Designing a minibinder against a bacterial DUF2853 family protein

A lysine stands out from one helix of the target, a bacterial protein of the DUF2853 family. Its long side chain ends in a charged amine, well suited to hydrogen bonding with a partner's backbone. The site around it is mostly helical and mixes acidic, basic and hydrophobic residues.

The target sequence is: MSDDKHAEYLEKVQQYDADADPAIVRKIANKLGIALRNRDSSLVSCSDKSELERVRDGFAKKTLGLDADHSDDEIMEKINEVCVQMAGDKGNKHRVPFYYLLAKGTNTLDKV

The starting design is a helical minibinder of 81 residues: MKELIRRINALIEASENDAVVAHFVPVTRFDQALDAGASTAEREDHIRKLYNVAEQAEHDPDFAEHNRLVRELYRAFERSQ

Every structure and effect on binding described here comes from a prediction, and is presumably a reasonable guess but not a measurement.

That lysine, target Lys62, hydrogen bonds to the binder's backbone at Glu13 and Ser15. Most other contacts come from the binder's second helix, where Asp18 hydrogen bonds to target Thr63, Phe24 rests against target Glu51 and Arg54, and Arg29 forms a salt bridge with target Glu51. Each round applies edits to the best binder so far, called the template, and is judged against it.

Round one puts isoleucine in place of Ala19 and tyrosine in place of Val53. The variant underperforms by a wide margin in silico and is dropped. In the template, Ala19 of the second helix makes a backbone-to-backbone hydrogen bond with target Lys31 and lies against target Leu32, while Val53 of the third helix touches target Asn38. Closely paired backbones may leave little room for a branched side chain, but the variant has no reliable predicted pose, so neither edit can be singled out.

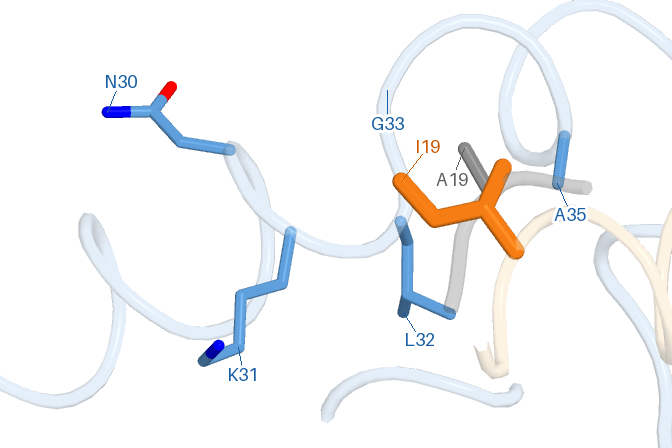
Isoleucine in place of binder Ala19 near target Lys31, Leu32 and Ala35, with the old side chain in gray, the new one in orange and target residues in blue. The close-ups each come from a single predicted structure, whose polar contacts are dashed; the text counts only contacts that most of the models share.

Round two brings histidine in place of Arg29 and asparagine in place of Lys49. Predicted performance is about level, and the template stays. Binder position 29 trades its salt bridge with target Glu51 for a hydrogen bond to target Asp40. On the binder's third helix, Asn49 hydrogen bonds to target Asn38 and Asp40, where lysine only grazed the former, and binder Asp45 gains a salt bridge with target Arg39. The gains and the loss may roughly cancel.

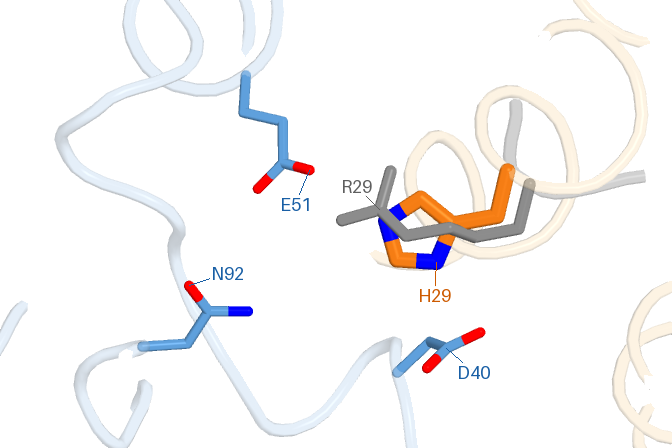
Histidine in place of binder Arg29, with target Asp40 and Glu51.

In round three, the edits are aspartate in place of Glu13 and lysine in place of Arg29. This design outperforms the template in silico and replaces it. Both edits preserve charge while shortening the side chain. Asp13, on the binder's first helix, keeps the backbone bond to target Lys62 and adds a salt bridge with target Arg54. Binder Lys29 pairs with target Asp48 as well as Glu51. Elsewhere, binder Val21 meets target Arg54, and binder Gln32 hydrogen bonds to target Ser50. Better placement of existing charges is a plausible explanation.

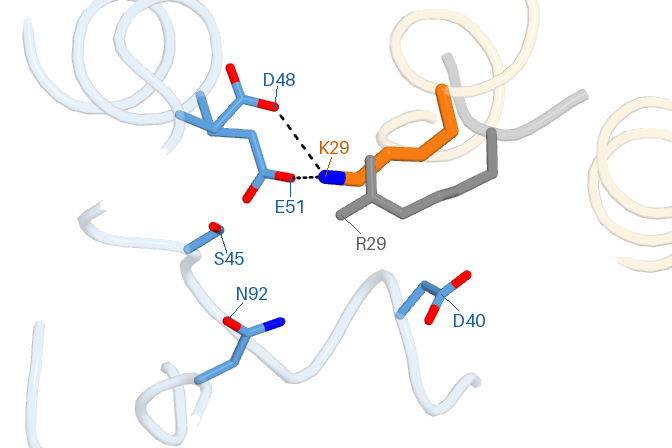
Lysine in place of binder Arg29, with target Asp40, Asp48 and Glu51.

Round four tries lysine in place of Ala14 and arginine in place of Gln32. The pair is expected to hurt binding and is not kept. Binder position 14, on the first helix, only brushes target Lys62 with either side chain. On the second helix, Arg32 exchanges glutamine's hydrogen bonds to target Asp48 and Ser50 for a salt bridge with Asp48, while binder Lys29 loses its own bridge to that residue. The positive side chains may be competing for the same carboxylate.

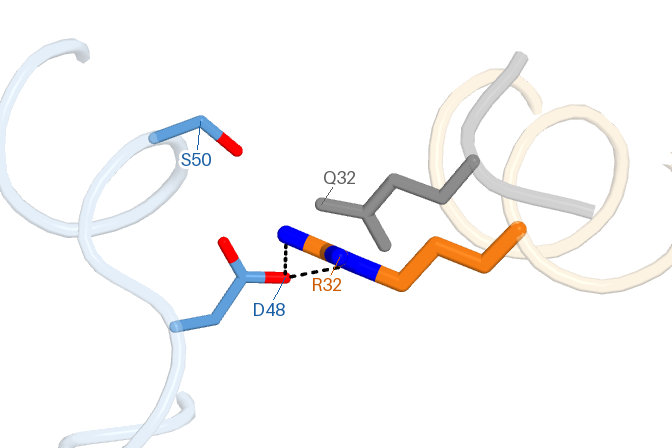
Arginine in place of binder Gln32, with target Asp48 and Ser50.

Round five introduces aspartate in place of Asn9 and tryptophan in place of Ala22. In silico it underperforms badly, leaving the template unchanged. Binder Asp9 turns a hydrogen bond with target Arg54 into a salt bridge. Binder Trp22 keeps alanine's contacts with target Ser41 and Arg95, spreads across target Glu51, Arg54 and Val55, and hydrogen bonds to target Tyr99. However, binder Asp13 loses its backbone bond to target Lys62, and binder Asp18 loses target Phe59 and Thr63. The large ring may win its contacts by levering the neighboring interface apart.

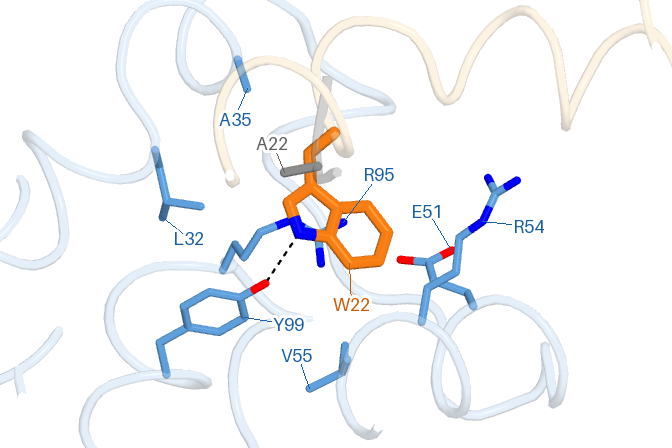
Tryptophan in place of binder Ala22, with target Glu51, Arg54, Val55, Arg95 and Tyr99.

Round six sets methionine in place of Ser15 and alanine in place of Pro26. Together they are expected to help greatly, and both enter the template. Binder Met15, in the loop after the first helix, keeps the backbone bond to target Lys62. Binder Ala26 has no lasting contact, where proline skimmed target Asn38 and Ser41. Around them the interface shifts: binder Val21 moves from target Arg54 to Arg95, and binder Ala22 settles against target Ile34 and Ala35, while binder Asn9 and Ala19 let go of target Arg54 and Leu32, respectively. Proline disrupts helical hydrogen bonding, so removing it may let the second helix seat better, though the edits are not tested separately.

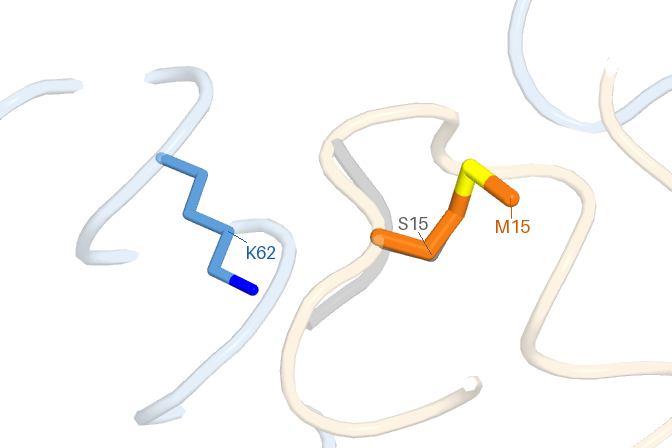
Methionine in place of binder Ser15, with target Lys62.

Round seven combines tyrosine in place of Ile12 with isoleucine in place of Lys29. The result strongly underperforms in silico and is discarded. Binder Lys29, which in the current template simply lies against target Asp40, gives way to a residue that does the same. On the first helix, Tyr12 gains a backbone bond to target Lys62 but abandons isoleucine's contact with target Arg54, and binder Phe24 comes away from target Ser50 and Glu51. Either this lost packing or the removal of a positive charge near acidic target residues could matter.

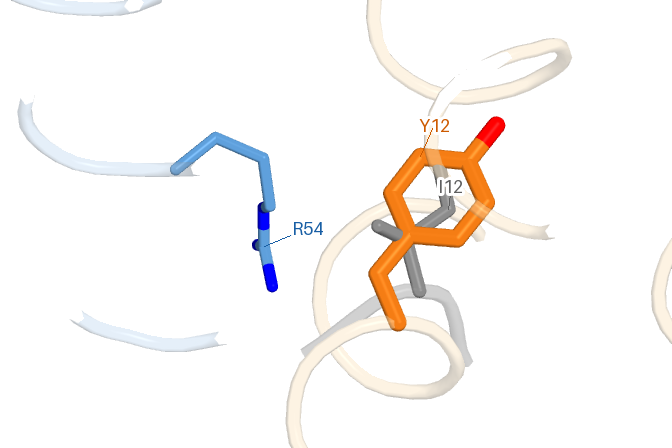
Tyrosine in place of binder Ile12, with target Arg54.

Round eight uses tyrosine in place of Met15 and aspartate in place of Gln56. These edits are expected to hurt severely, so the template stands. The bond from binder position 15 to target Lys62 survives, as a backbone interaction can. Gln56, on the binder's third helix, lies along target Ile34 and hydrogen bonds to target Asn38, whereas aspartate makes only glancing contact with target Ile34 and Arg37. It is probably too short to do glutamine's job.

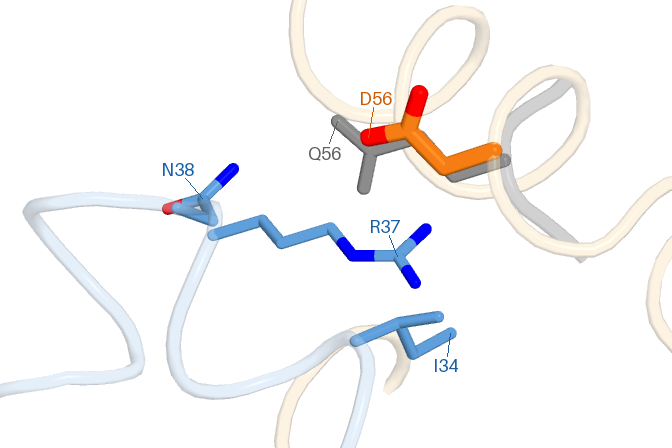
Aspartate in place of binder Gln56, with target Ile34, Arg37 and Asn38.

Round nine has valine in place of Ala14 and methionine in place of Gln56. It underperforms heavily in silico, and neither edit is retained. Binder Val14 remains at the fringe of target Lys62. Binder Met56 reaches target Ile34 and Arg37 but lacks the amide that bonded to target Asn38, and binder Phe24 loses touch with target Glu51. This suggests that length alone is not enough at position 56, although valine, a poorer helix former than alanine, may contribute.

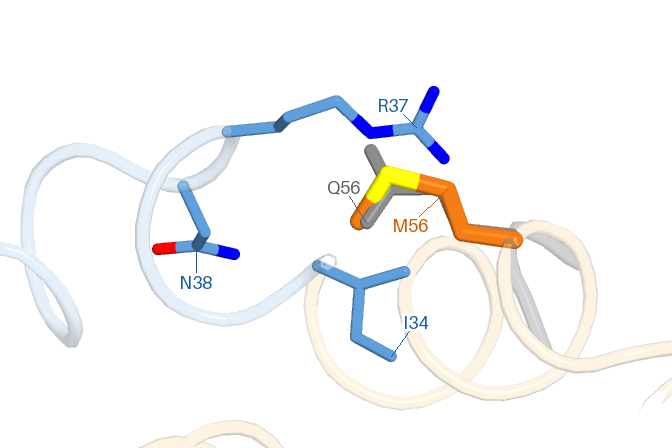
Methionine in place of binder Gln56, with target Ile34, Arg37 and Asn38.

Round ten puts glutamate in place of Ala14 and serine in place of Met15. The combination is expected to hurt a great deal and is set aside. In the template, both binder positions lie by target Lys62, with Met15 bonded through its backbone. The variant cannot be placed on the target with confidence, so contacts offer no explanation. Serine restores the starting residue, but the accompanying glutamate prevents a clean test of methionine's worth.

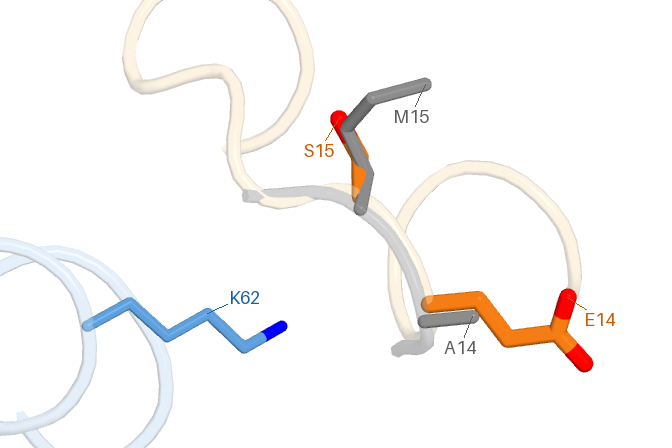
Serine in place of binder Met15 and glutamate in place of binder Ala14, with target Lys62.

Round eleven tries arginine in place of Gln32 and tryptophan in place of Phe77. The variant outperforms in silico and becomes the template. Binder Gln32 is by now only loosely in touch with target Asp48 and Ser50, and arginine makes a salt bridge to the former and a hydrogen bond to the latter. Binder position 77, on the fourth helix, has no persistent target contact before or after. Unlike in round four, binder Lys29 has no bridge to target Asp48 to lose, which may explain the different outcome, though the partner edit also differs.

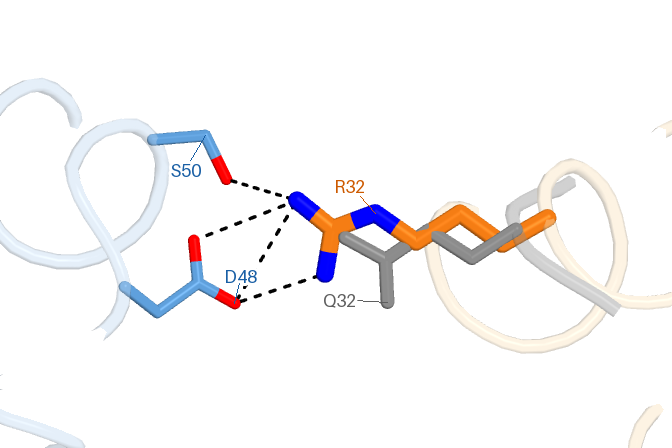
Arginine in place of binder Gln32, with target Asp48 and Ser50.

In round twelve, the binder receives tyrosine in place of both Asp13 and Gln56. It underperforms in silico, and the edits are dropped. Binder Tyr13 holds the backbone bond to target Lys62 but forfeits the salt bridge with target Arg54, which gains a bond to the backbone of binder Ile12. Binder Tyr56 covers target Ile34, Arg37 and Asn38 without glutamine's hydrogen bond. Added aromatic surface seems a poor exchange for these polar interactions.

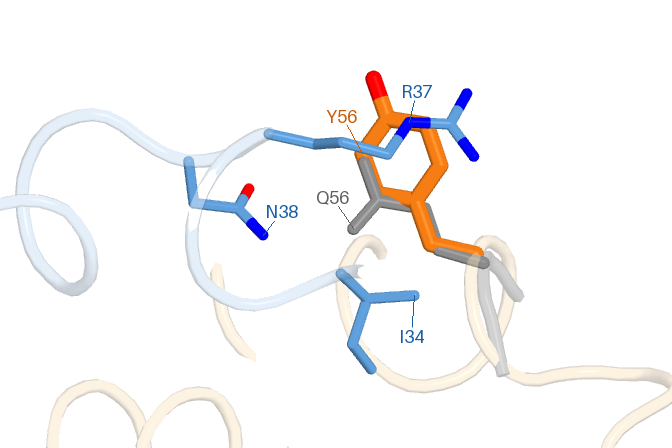
Tyrosine in place of binder Gln56, with target Ile34, Arg37 and Asn38.

Round thirteen brings arginine in place of Glu16 and lysine in place of Asp18. The pair is expected to hurt sharply and goes no further. In the template, loop residue Glu16 skirts target Lys62 and Thr63, while Asp18 sits against target Lys31 and Phe59 and bonds to Thr63. No trustworthy pose emerges for the variant, but turning negative charges positive beside the target's lysines could well cause repulsion.

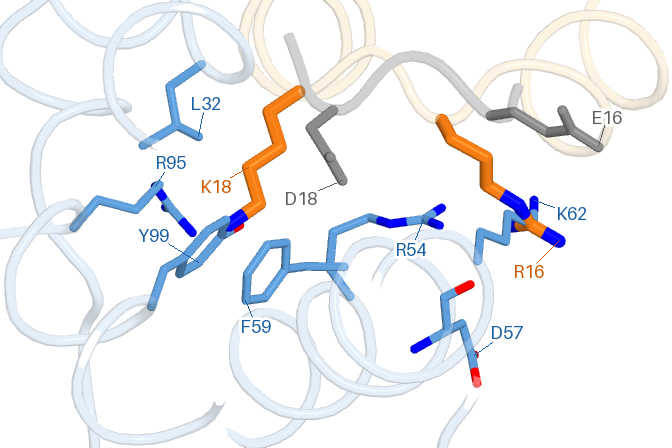
Lysine in place of binder Asp18 and arginine in place of binder Glu16, laid onto the template's pose, with target Phe59, Lys62 and Arg95.

Round fourteen introduces phenylalanine in place of Glu16 and leucine in place of Val25. This design underperforms in silico, so the template remains. Binder Phe16 makes fuller contact with target Lys62, and Leu25, on the second helix, adds target Glu51 to valine's contacts with target Asp40 and Ser41. Meanwhile, binder Lys49 loses the salt bridge it makes with target Asp40 in the template. Hydrophobic bulk against charged residues apparently fails to repay that loss.

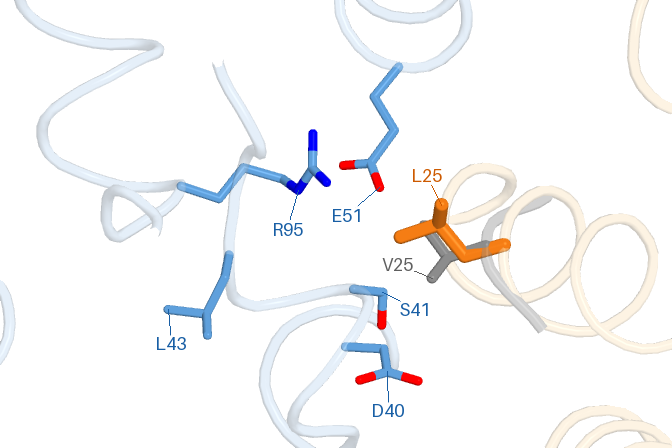
Leucine in place of binder Val25, with target Asp40, Ser41 and Glu51.

Round fifteen pairs leucine in place of Ile12 with tyrosine in place of Gln56. It underperforms by a large margin in silico and is not carried forward. Binder Leu12 leaves target Arg54 and only grazes target Lys62, while binder Tyr56 again lacks the bond to target Asn38. Binder Asp18 slips off target Phe59, and binder Phe24 off target Ser50 and Glu51. Phe24 suffers the same loss in round seven, hinting that isoleucine's shape at position 12 helps position the second helix.

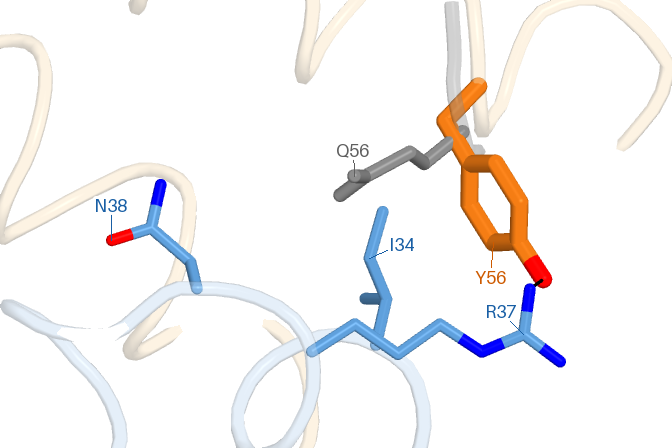
Tyrosine in place of binder Gln56, with target Ile34, Arg37 and Asn38.

Round sixteen sets tryptophan in place of both Asp13 and Val21. The edits are expected to hurt greatly, and neither is kept. Binder Trp13 lies across target Glu53, Arg54 and Asp57 but cannot form aspartate's salt bridge. Binder Trp21 extends beyond target Arg95 to Glu51, Arg54, Val55 and Tyr99, much as Trp22 does in round five. Again binder Asp18 loses target Phe59 and Thr63, this time shifting to Leu32, and binder Ala22 leaves target Ala35. A new salt bridge from binder Lys29 to target Asp40 does not appear to offset the displacement.

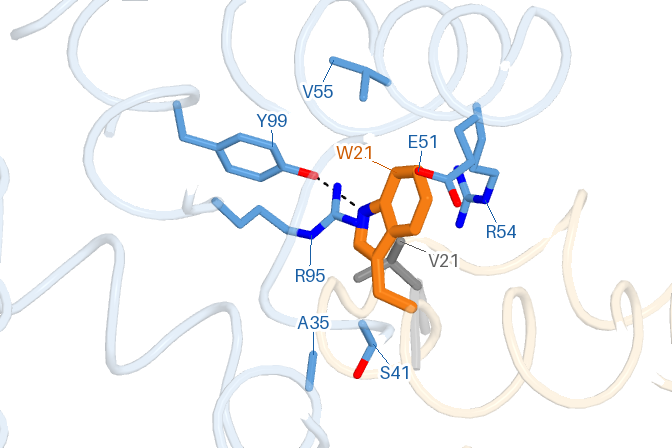
Tryptophan in place of binder Val21, with target Glu51, Arg54, Val55, Arg95 and Tyr99.

Round seventeen uses serine in place of Glu16 and tyrosine in place of Asp18. The variant underperforms in silico and is set aside. Binder Ser16 rests against target Lys62. Binder Tyr18 adds contacts with target Ile28, Leu32 and Tyr99 but no longer hydrogen bonds to target Thr63. Also lost are the backbone bond from binder Ala19 to target Lys31, the bridge from binder Lys49 to target Asp40, and the contact of binder Gln56 with target Ile34. Once more, a large ring seems to gain locally at its neighbors' expense.

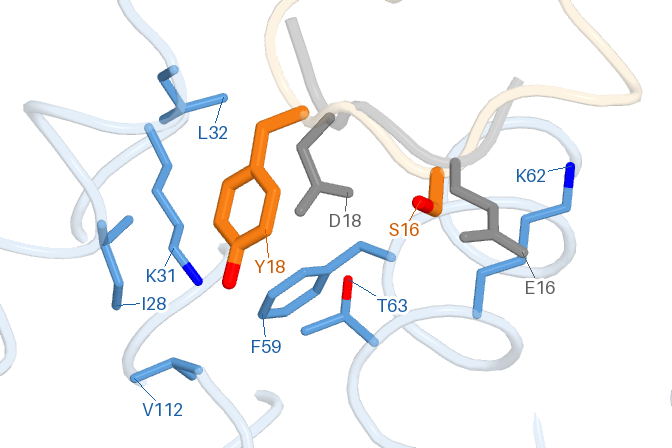
Tyrosine in place of binder Asp18 and serine in place of binder Glu16, with target Lys31, Phe59, Lys62 and Thr63.

The best design overall is the template from round eleven, which carries Asp13, Met15, Ala26, Lys29, Arg32 and Trp77. It far outperforms the starting design in silico, and its interface is predicted with confidence.

Its sequence is: MKELIRRINALIDAMENDAVVAHFVAVTKFDRALDAGASTAEREDHIRKLYNVAEQAEHDPDFAEHNRLVRELYRAWERSQ

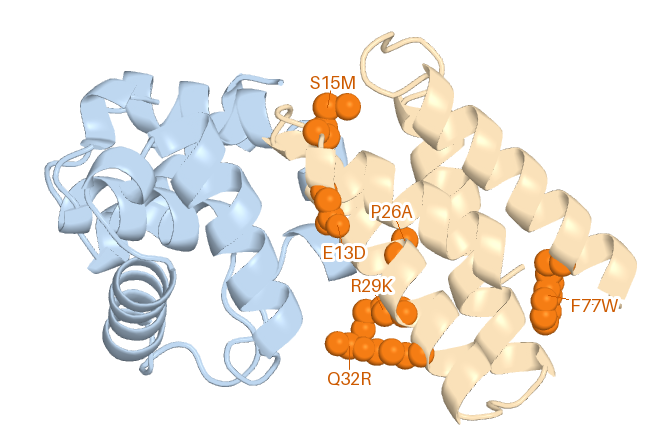
The whole final complex, with the target in pale blue, the binder in pale orange and side chains that differ from the start as orange spheres.

For this target, the predictions favor a binder whose second helix presents compact side chains: Ala19 at the backbone of target Lys31, Val21 on target Arg95, Ala22 on target Ile34 and Ala35, and Val25 on target Asp40 and Ser41. Binder Phe24 and Ile12 supply packing around target Arg54, and the binder's backbone at positions 13 and 15 holds target Lys62. Binder Met15 and Ala26 are favored as a pair.

Around this center, the predictions favor polar side chains of matching charge and reach: Asp13 for target Arg54, Asp18 for target Thr63, Arg32 for target Asp48 and Ser50, Lys29 and Lys49 near target Asp40, and Gln56 for target Ile34 and Asn38. Since the edits come in pairs, each single preference remains an inference. The changes to avoid appear to be bulky residues at binder positions 18, 19, 21 and 22, positive charge at 16 and 18, and replacement of Ile12, Ala14 or Gln56. Extra contact is not expected to help when it costs the hydrogen bonds and salt bridges that seem to keep the binder aligned.